The target is bL28, a protein of the large subunit of the bacterial ribosome. Its binding site is a mostly helical surface toward the C-terminus, where basic side chains lie among small and hydrophobic ones. The binder is a 118-residue nanobody, numbered sequentially along its chain and not by an antibody scheme.

Target sequence: MSRVCELTGKAVLTGNNVSHANNKTKRRFLPNLCQVTLISDALNQRYRLRVSAAALRSVEHRGGLDAFLIKASENELSMRARLLRRQIVKKTAEAAAA

Starting binder sequence: QVQLVESGGGLVQAGGSLRLSCAASGFTDSNYIVAWFRRAPGKEREFVAAITIESGYAFYTDSVKGRFTISRDHAKNTVSLQMNSLRPEDTAVYYCATKNFRSRPVYWGQGTRVTVSA

The two are predicted to dock like this:
């Protein structure tokens, strides 16, 4: 069973299978999902998401959830993230008409 | 200051093709979308297509899917709308507009006229 980053769709290890912290030859830390609340200004909504540390750093570096989604390539996003991007782009484009 | 200039409009026969361009200047980053709108005589402005500048994600209204293609050219800082299989109902003034996802101002071009004759 694997846990999946809700923004990138990438899986992380679960349980005690192969573990950096349990490796007898060296100590390492398992990648973890962080549960965070991210805000979409375009949709005026909050999203409680489990995301990898790498995805969270990318969100912060790009300037937030909306910016992350619109700058990302198609294959870097999960199905759910692609749907959010569509909603954000549609809402932003329609608001330009107002 | 952001400025948008449309070009490429004209008269074309039904079934023909036309390529519109939107030249953008004055942006300091690429965190925005460019959208095409059109206004037919006696009608309200309607959305046609949009593209995100950095990633190239495109979104179209249903009536133009499969006929129109929006694209961007990073080097020339332009967005194009390739319009194929044109119909008389596509006759309108076409405007490009842009919005930064973090800001409220919308910037509009002056428009370019497209006339499709039967």
């Amino acid at each position: 069973m694997s846990r999946v980053c809700e923004l990138t769709g990438k899986a992380v290890l679960t349980g005690n299978n192969v573990s950096h912290a349990n490796n007898k030859t060296k100590r390492r830390f398992l990648p973890n999902l962080c549960q965070v609340t991210l805000i979409s200004d375009a949709l005026n909504q909050r999203y409680r998401l489990r995301v990898s540390a790498a995805a969270l750093r990318s969100v912060e570096h790009r300037g937030g959830l909306d910016a992350f989604l619109i700058k990302a390539s198609e294959n870097e996003l999960s199905m759910r993230a692609r749907l959010l991007r569509r909603q954000i782009v549609k809402k932003t484009a329609e608001a330009a008409a107002a | 200051q952001v400025q948008l200039v449309e070009s490429g409009g004209g008269l074309v026969q039904a079934g023909g093709s036309l390529r519109l361009s939107c030249a953008a200047s004055g942006f300091t980053d690429s965190n925005y979308i460019v959208a095409w709108f059109r206004r037919a005589p006696g009608k309200e402005r309607e959305f046609v297509a949009a593209i995100t500048i950095e990633s190239g994600y495109a979104f179209y209204t249903d009536s133009v899917k499969g006929r129109f293609t929006i694209s961007r050219d990073h080097a020339k800082n332009t967005v194009s709308l390739q319009m194929n299989s044109l119909r008389p109902e596509d006759t309108a003034v076409y405007y490009c507009a842009t919005k930064n996802f973090r800001s409220r101002p919308v910037y509009w071009g002056q428009g370019t006229r497209v006339t499709v004759s039967a």

All structures and outcomes here come from a structure prediction model, not from laboratory measurement.

In the starting complex, the binder's CDR2 meets target Ile70 and Lys71 through Thr52, Glu54 and Ser55, and lays Tyr57 and Phe59 along target Arg85, Arg86, Val89 and Lys90. Residues from CDR1, CDR3 and the framework cover target Thr92, Ala93, Ala96 and Ala97. Each variant is made from the best design so far, the incumbent, and is compared with it.

The binder carrying Y57D/F59D shows a large loss of predicted affinity. The two CDR2 rings originally cover the target helix from Arg85 to Lys90, and with aspartates in their place the binder cannot be positioned reliably. Charge complementary to this basic patch apparently does not replace broad aromatic packing.

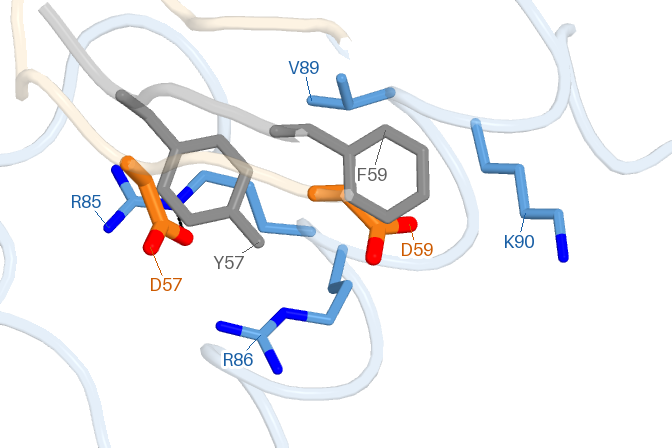
Y57D/F59D beside target Arg85, Arg86, Val89 and Lys90, with old side chains gray, new ones orange and target residues blue. Dashes in these pictures mark polar contacts in a single prediction; the description keeps to bonds found in a majority of the models.

With S30D/N31D, the modelled complex appears about as stable as the incumbent, which is kept. In CDR1, position 30 makes no lasting contact in either form, and Asp31 rests against target Lys71 as Asn31 does. Binder Phe101 loses target Ile88. Added negative charge near the lysine brings no evident benefit.

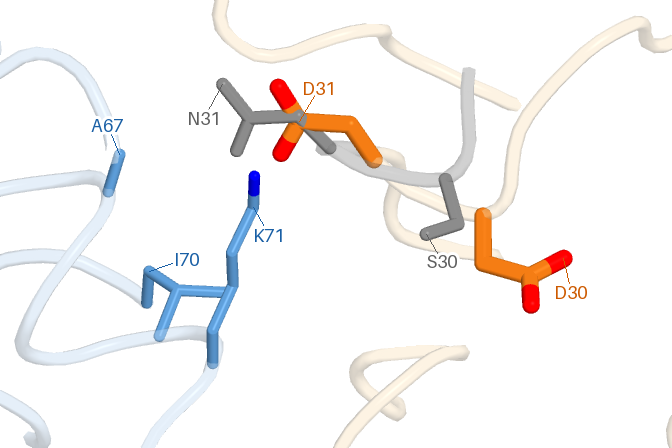
S30D/N31D with target Ala67, Ile70 and Lys71.

For Y32P/R102H, predicted binding moves in neither direction. Binder position 32 only grazes target Ile70 before and after. In CDR3, Arg102's hydrogen bond to the target Gly63 backbone gives way to a faint contact between His102 and target Asp41. Binder Phe101 shifts from target Ile88 and Thr92 to Asp66 and Ala67, so the bond may be dispensable or offset by repacking.

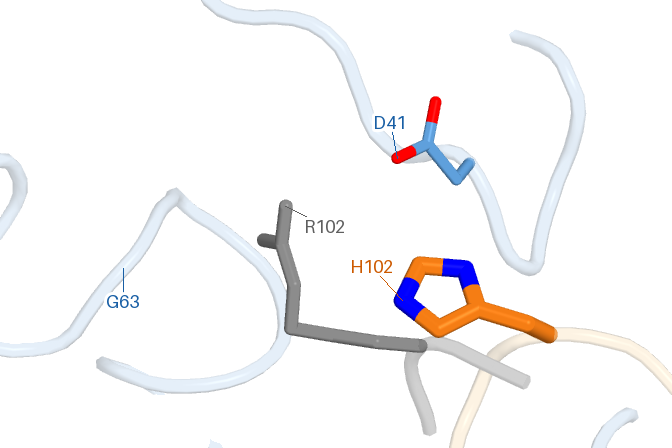
R102H with target Asp41 and Gly63.

The I33F/V106G variant is a weaker predicted binder than the incumbent. Phe33 in CDR1 keeps the isoleucine's contacts with target Thr92 and Ala93, but Gly106 in CDR3 gives up target Ala96, as does framework Phe37. Uncovering this alanine, adding bulk at position 33, or both could account for the loss.

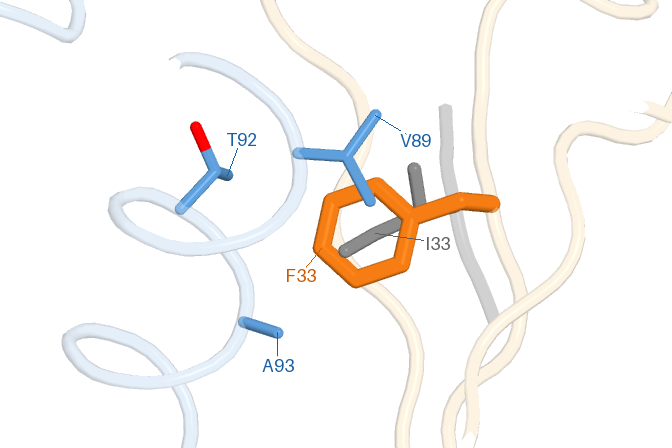
I33F with target Val89, Thr92 and Ala93.

The change N31W/F101H leaves computed binding about the same. Binder Asn31 touches target Lys71, and Phe101 lies against target Ile70, Ile88 and Thr92, whereas neither replacement holds a persistent contact. Binder Ile33 trades target Ala93 for Ile70. The original side chains at 31 and 101 therefore seem inessential.

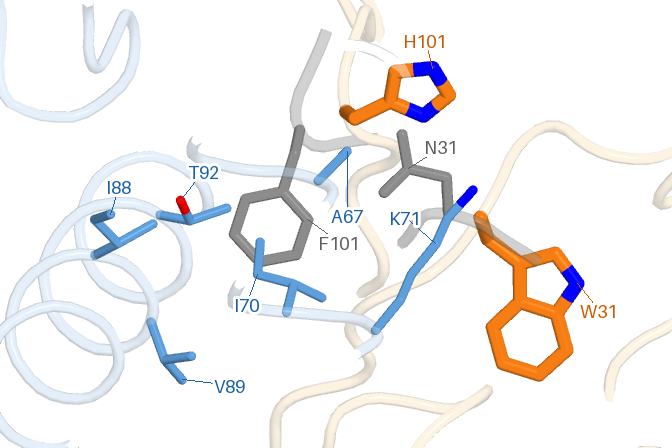
N31W/F101H with target Ile70, Lys71, Ile88 and Thr92.

The modelled complex suggests that Y32D/F101H tightens binding. Asp32 drops the tyrosine's marginal contact with target Ile70, while His101 settles on target Asp66 and Ala67, a more polar setting that may suit an imidazole. Binder Ile33 again trades target Ala93 for Ile70. Because F101H gives no gain alongside N31W, the benefit may depend on Asp32 or on the pairing. Both changes are carried forward.

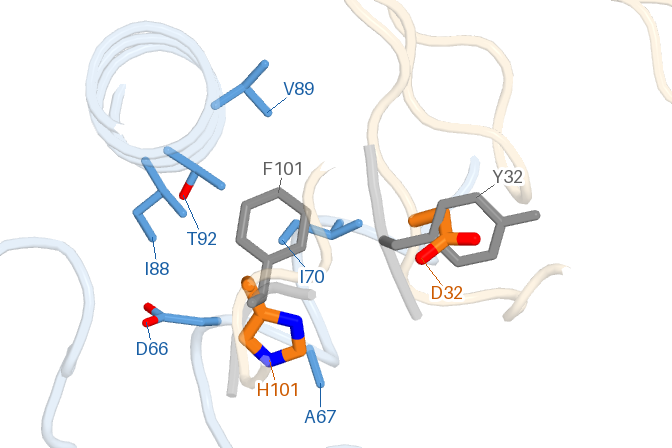
Y32D/F101H with target Asp66, Ala67, Ile70, Ile88 and Thr92.

Compared with this new incumbent, the binder carrying S103T/V106A gains predicted affinity, and both changes are kept. CDR3 position 103 stays clear of the target. Ala106 still reaches target Ala96, which binder Lys99 now also meets, while binder Ile33 leaves target Ile70. A smaller side chain may let the loop sit closer to the helix, although an indirect effect of Thr103 is also possible.

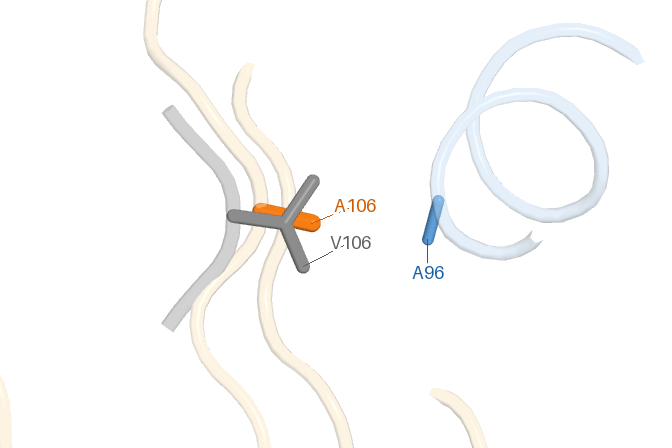
V106A with target Ala96.

With Y57Q/A106V, the modelled complex appears far less stable. In the incumbent, Tyr57 spans target Arg85, Arg86 and Val89, and Ala106 meets target Ala96; the variant has no dependable binding geometry. Since earlier designs dock with Val106, loss of the tyrosine ring is the likelier main cause.

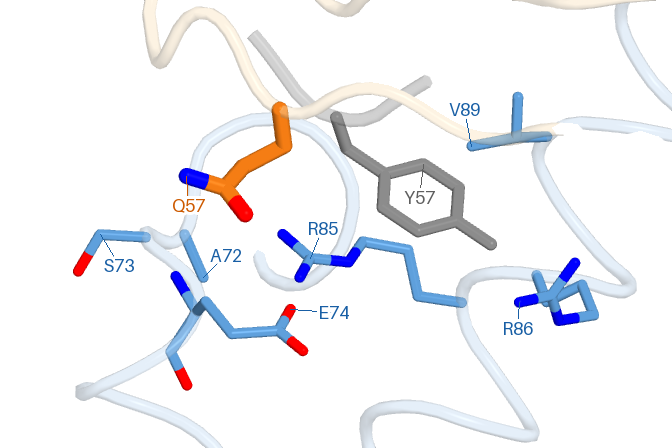
Y57Q with target Ala72, Ser73, Glu74, Arg85, Arg86 and Val89.

For I33A/K99R, predicted binding falls sharply. Binder Ile33 and Lys99 together cover target Thr92, Ala93, Ala95 and Ala96, and no trustworthy arrangement emerges once they are replaced. Alanine may leave a gap against the helix and arginine may fit poorly beside it, but the effects cannot be separated.

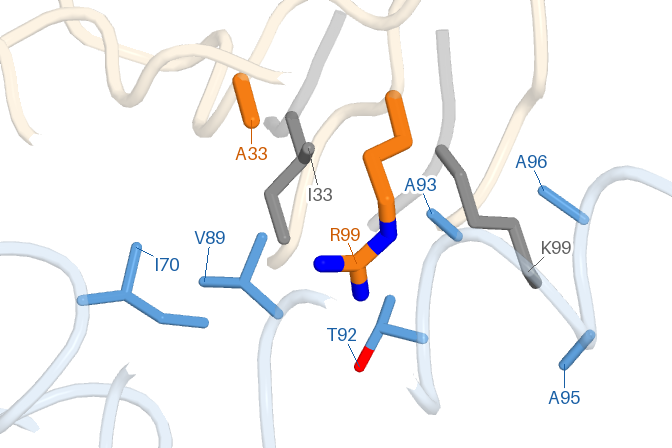
I33A/K99R with target Thr92, Ala93, Ala95 and Ala96.

The N31D/N100S variant is predicted to be comparable to the incumbent and is not retained. Binder position 31 now has no regular partner with either side chain, and CDR3 position 100 only brushes target Thr92. Such peripheral sites plausibly tolerate small polar exchanges.

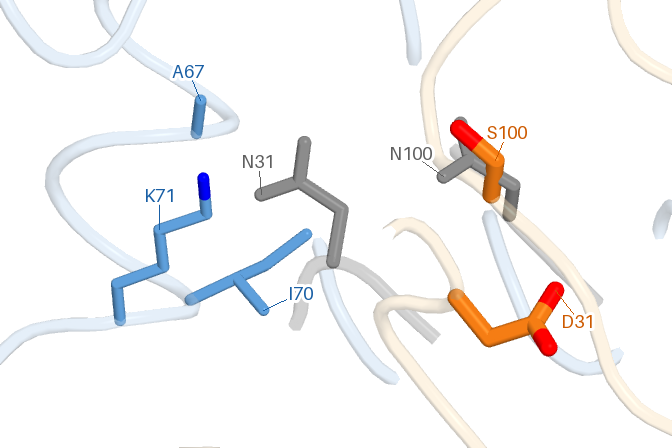
N31D/N100S with target Ala67, Ile70 and Lys71.

The change S30D/K99R brings a decline in computed binding. Asp30 skims target Lys71, Arg99 retains the lysine's contacts with target Thr92, Ala95 and Ala96, and framework Phe47 gains target Glu94. These contacts do not explain the decline. S30D is tolerated in an earlier pairing, which points tentatively to the arginine.

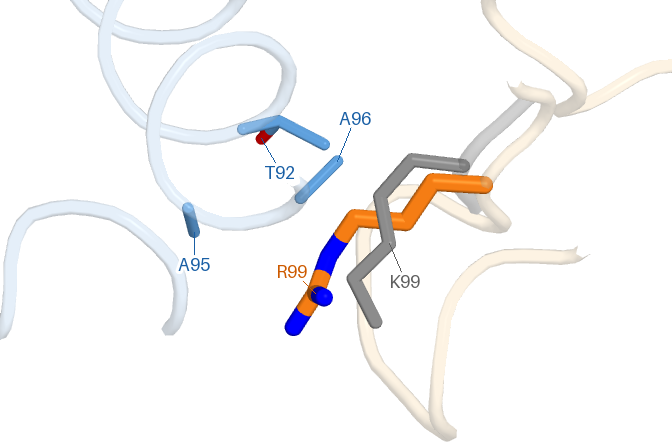
K99R with target Thr92, Ala95 and Ala96.

The model suggests that I33F/H101Y loosens binding greatly. Both positions keep their partners: target Thr92 and Ala93 for Phe33, and target Asp66, Ala67 and Ile70 for Tyr101. Elsewhere, binder Ala106 loses target Ala96 and Phe47 gains target Glu94. The larger rings may displace the helix, and both variants containing Phe33 lose some packing at target Ala96, though neither isolates that change.

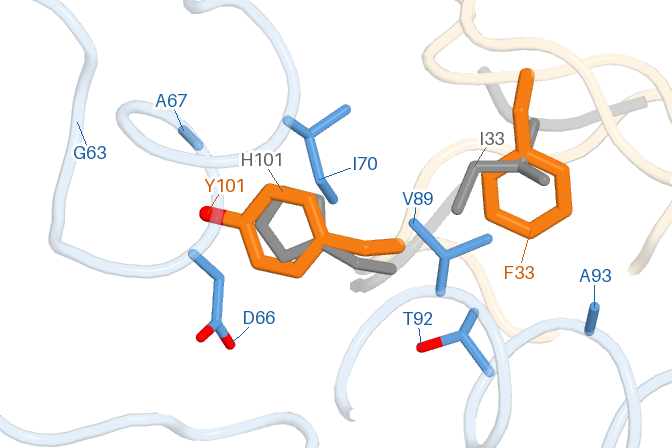
I33F/H101Y with target Asp66, Ala67, Ile70, Thr92 and Ala93.

The binder carrying E54D/Y57I shows a large loss of predicted affinity. Asp54 forms a salt bridge with target Lys71, which Glu54 simply lies against. Ile57, however, holds only target Arg85, giving up Arg86 and Val89. Binder Phe59 slides from target Lys90 to Val89, and Ser55 loses target Lys71. The new ion pair apparently cannot make up for a branched side chain that covers less helix than tyrosine.

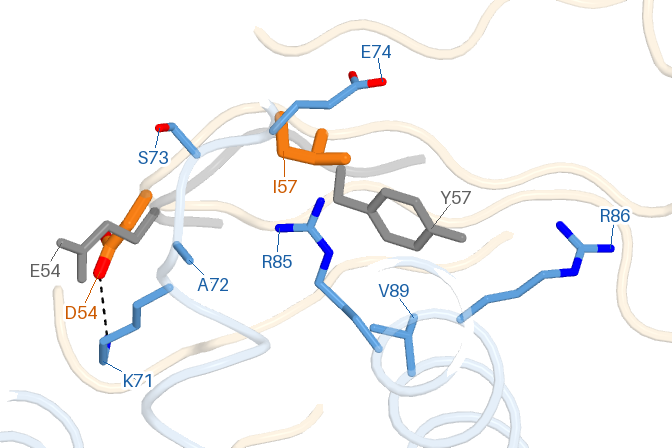
E54D/Y57I with target Lys71, Arg85, Arg86 and Val89.

With I33L/F59Y, the modelled complex appears more stable, and this variant becomes the incumbent. Leu33 still meets target Thr92 and Ala93, and Tyr59 still meets target Arg86 and Lys90, so the contacts alone offer no explanation. Leucine's different branching may fit the helix better, or the tyrosine hydroxyl may suit its charged surroundings.

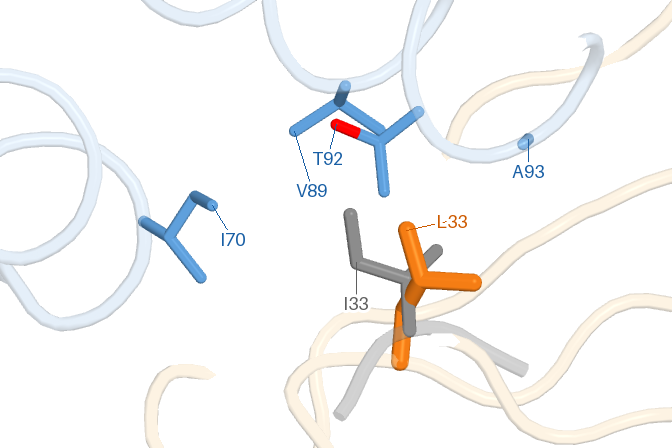
I33L with target Ile70, Val89, Thr92 and Ala93.

For Y59F/K99R, predicted binding moves downward. Phe59 preserves the contacts with target Arg86 and Lys90, but Arg99 keeps only target Thr92, losing Ala95 and Ala96. Binder Phe47 again picks up target Glu94. The repeated declines with Arg99 suggest that its broad guanidinium group suits this surface less well than the slimmer lysine.

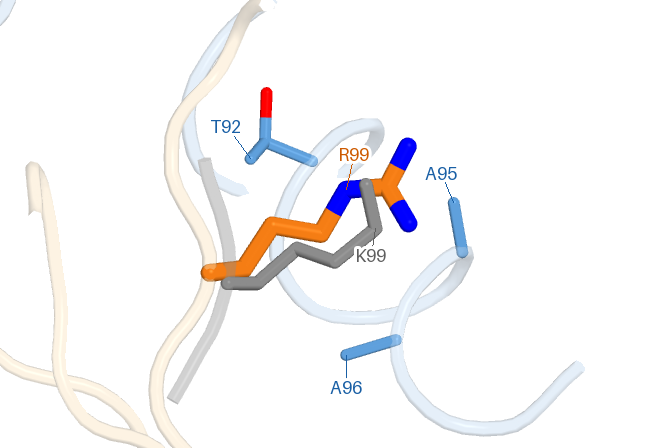
K99R beside target Thr92, Ala95 and Ala96.

The A58P/Y59F variant is a comparable predicted binder, and the incumbent stays. CDR2 position 58 does not engage the target as alanine or proline, and either ring at 59 lies against target Arg86 and Lys90. Unless proline masks a loss, the hydroxyl matters little, which hints that Leu33 contributes more to the earlier gain.

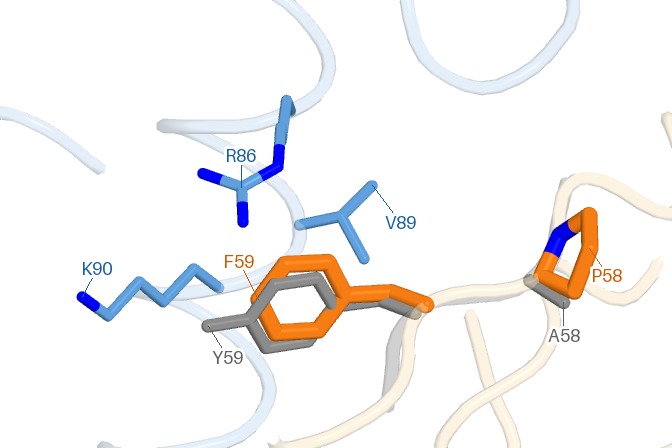
A58P/Y59F with target Arg86, Val89 and Lys90.

The change S55P/Y57W produces a steep decline in computed binding. In the incumbent, Ser55 hydrogen bonds to the target Ile70 backbone and touches Lys71, while Tyr57 covers target Arg85, Arg86 and Val89. The variant cannot be docked with confidence. Proline cannot donate a hydrogen bond and may distort CDR2, and tryptophan may be too large for the tyrosine's place.

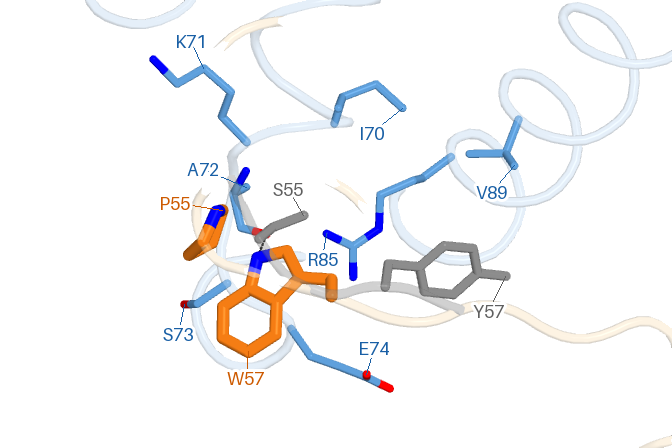
S55P/Y57W with target Ile70, Lys71, Arg85 and Val89.

The modelled complex suggests that Y59E/A106F loosens binding. Glu59 forms a salt bridge with target Arg86 and touches Val89 instead of Lys90, while Phe106 reaches target Thr92 as well as Ala96. Around them the interface rearranges: target Ala93 passes from binder Leu33 to Phe37, Lys99 loses target Ala95, and Ser55 leaves target Lys71 and bonds to the Ala72 backbone. Crowding at 106 or the missing ring at 59 probably outweighs the new interactions.

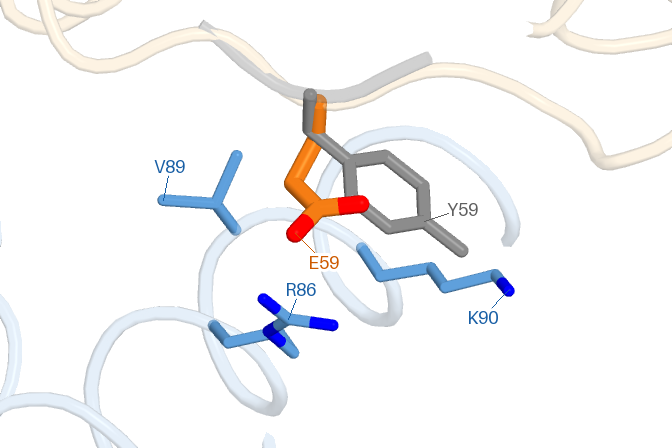
Y59E with target Arg86, Val89 and Lys90.

Relative to the incumbent, the binder carrying S55I/K99V loses predicted affinity. Ile55 lies against target Ala72 and Ser73, without the serine's hydrogen bond to the target Ile70 backbone. The shorter Val99 holds target Thr92 and Ala96 but not Ala95, and binder Ala106 loses target Ala96. New contacts from binder Leu33 to target Val89 and from Phe47 to target Glu94 do not seem to compensate.

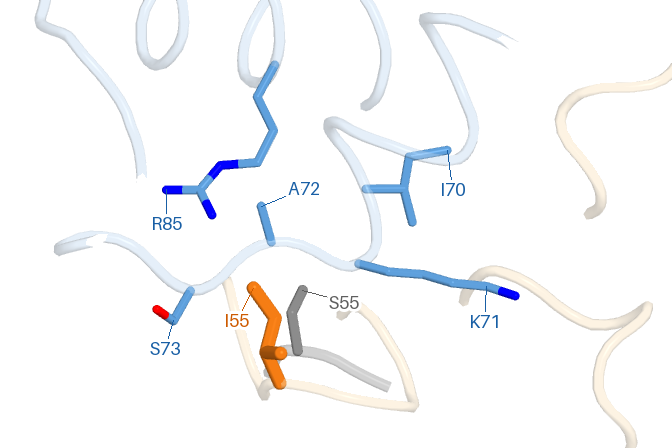
S55I with target Ile70, Lys71, Ala72 and Ser73.

The best design overall is the incumbent established by I33L/F59Y, which differs from the start by Y32D/I33L/F59Y/F101H/S103T/V106A. It is predicted to bind far better than the starting nanobody, although its interface is modelled with only moderate confidence.

Final binder sequence: QVQLVESGGGLVQAGGSLRLSCAASGFTDSNDLVAWFRRAPGKEREFVAAITIESGYAYYTDSVKGRFTISRDHAKNTVSLQMNSLRPEDTAVYYCATKNHRTRPAYWGQGTRVTVSA

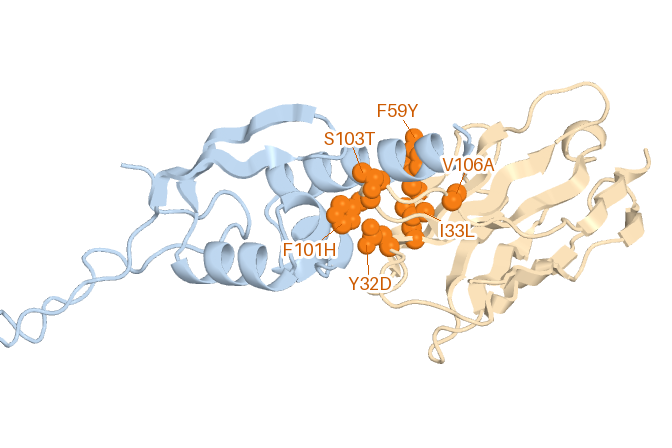
The whole final complex, with the target pale blue, the binder pale orange and the side chains that differ from the start as orange spheres.

The predictions favor a binder that covers the target helix from Arg85 to Lys90 with aromatic rings: tyrosine at binder position 57, and tyrosine or phenylalanine at 59. They also favor keeping Ser55, a small hydrogen bond donor to the target Ile70 backbone. Against target Thr92 to Ala97, they prefer leucine at binder position 33, lysine at 99 and alanine at 106, supported by the unvaried framework residues Phe37, Phe47 and Trp108. Near target Asp66, Ala67 and Ile70, they favor binder His101 together with Asp32, which touches target Ile70 in the final model.

The changes to avoid, on the same predictions, are replacing Tyr57, exchanging a CDR2 ring for an acid, and placing proline or isoleucine at 55, alanine or phenylalanine at 33, arginine or valine at 99, or glycine or phenylalanine at 106. Because every variant carries a pair of changes, these single-position preferences remain inferences. Taken together, they suggest that well-fitted packing matters more on this basic target than added negative charge.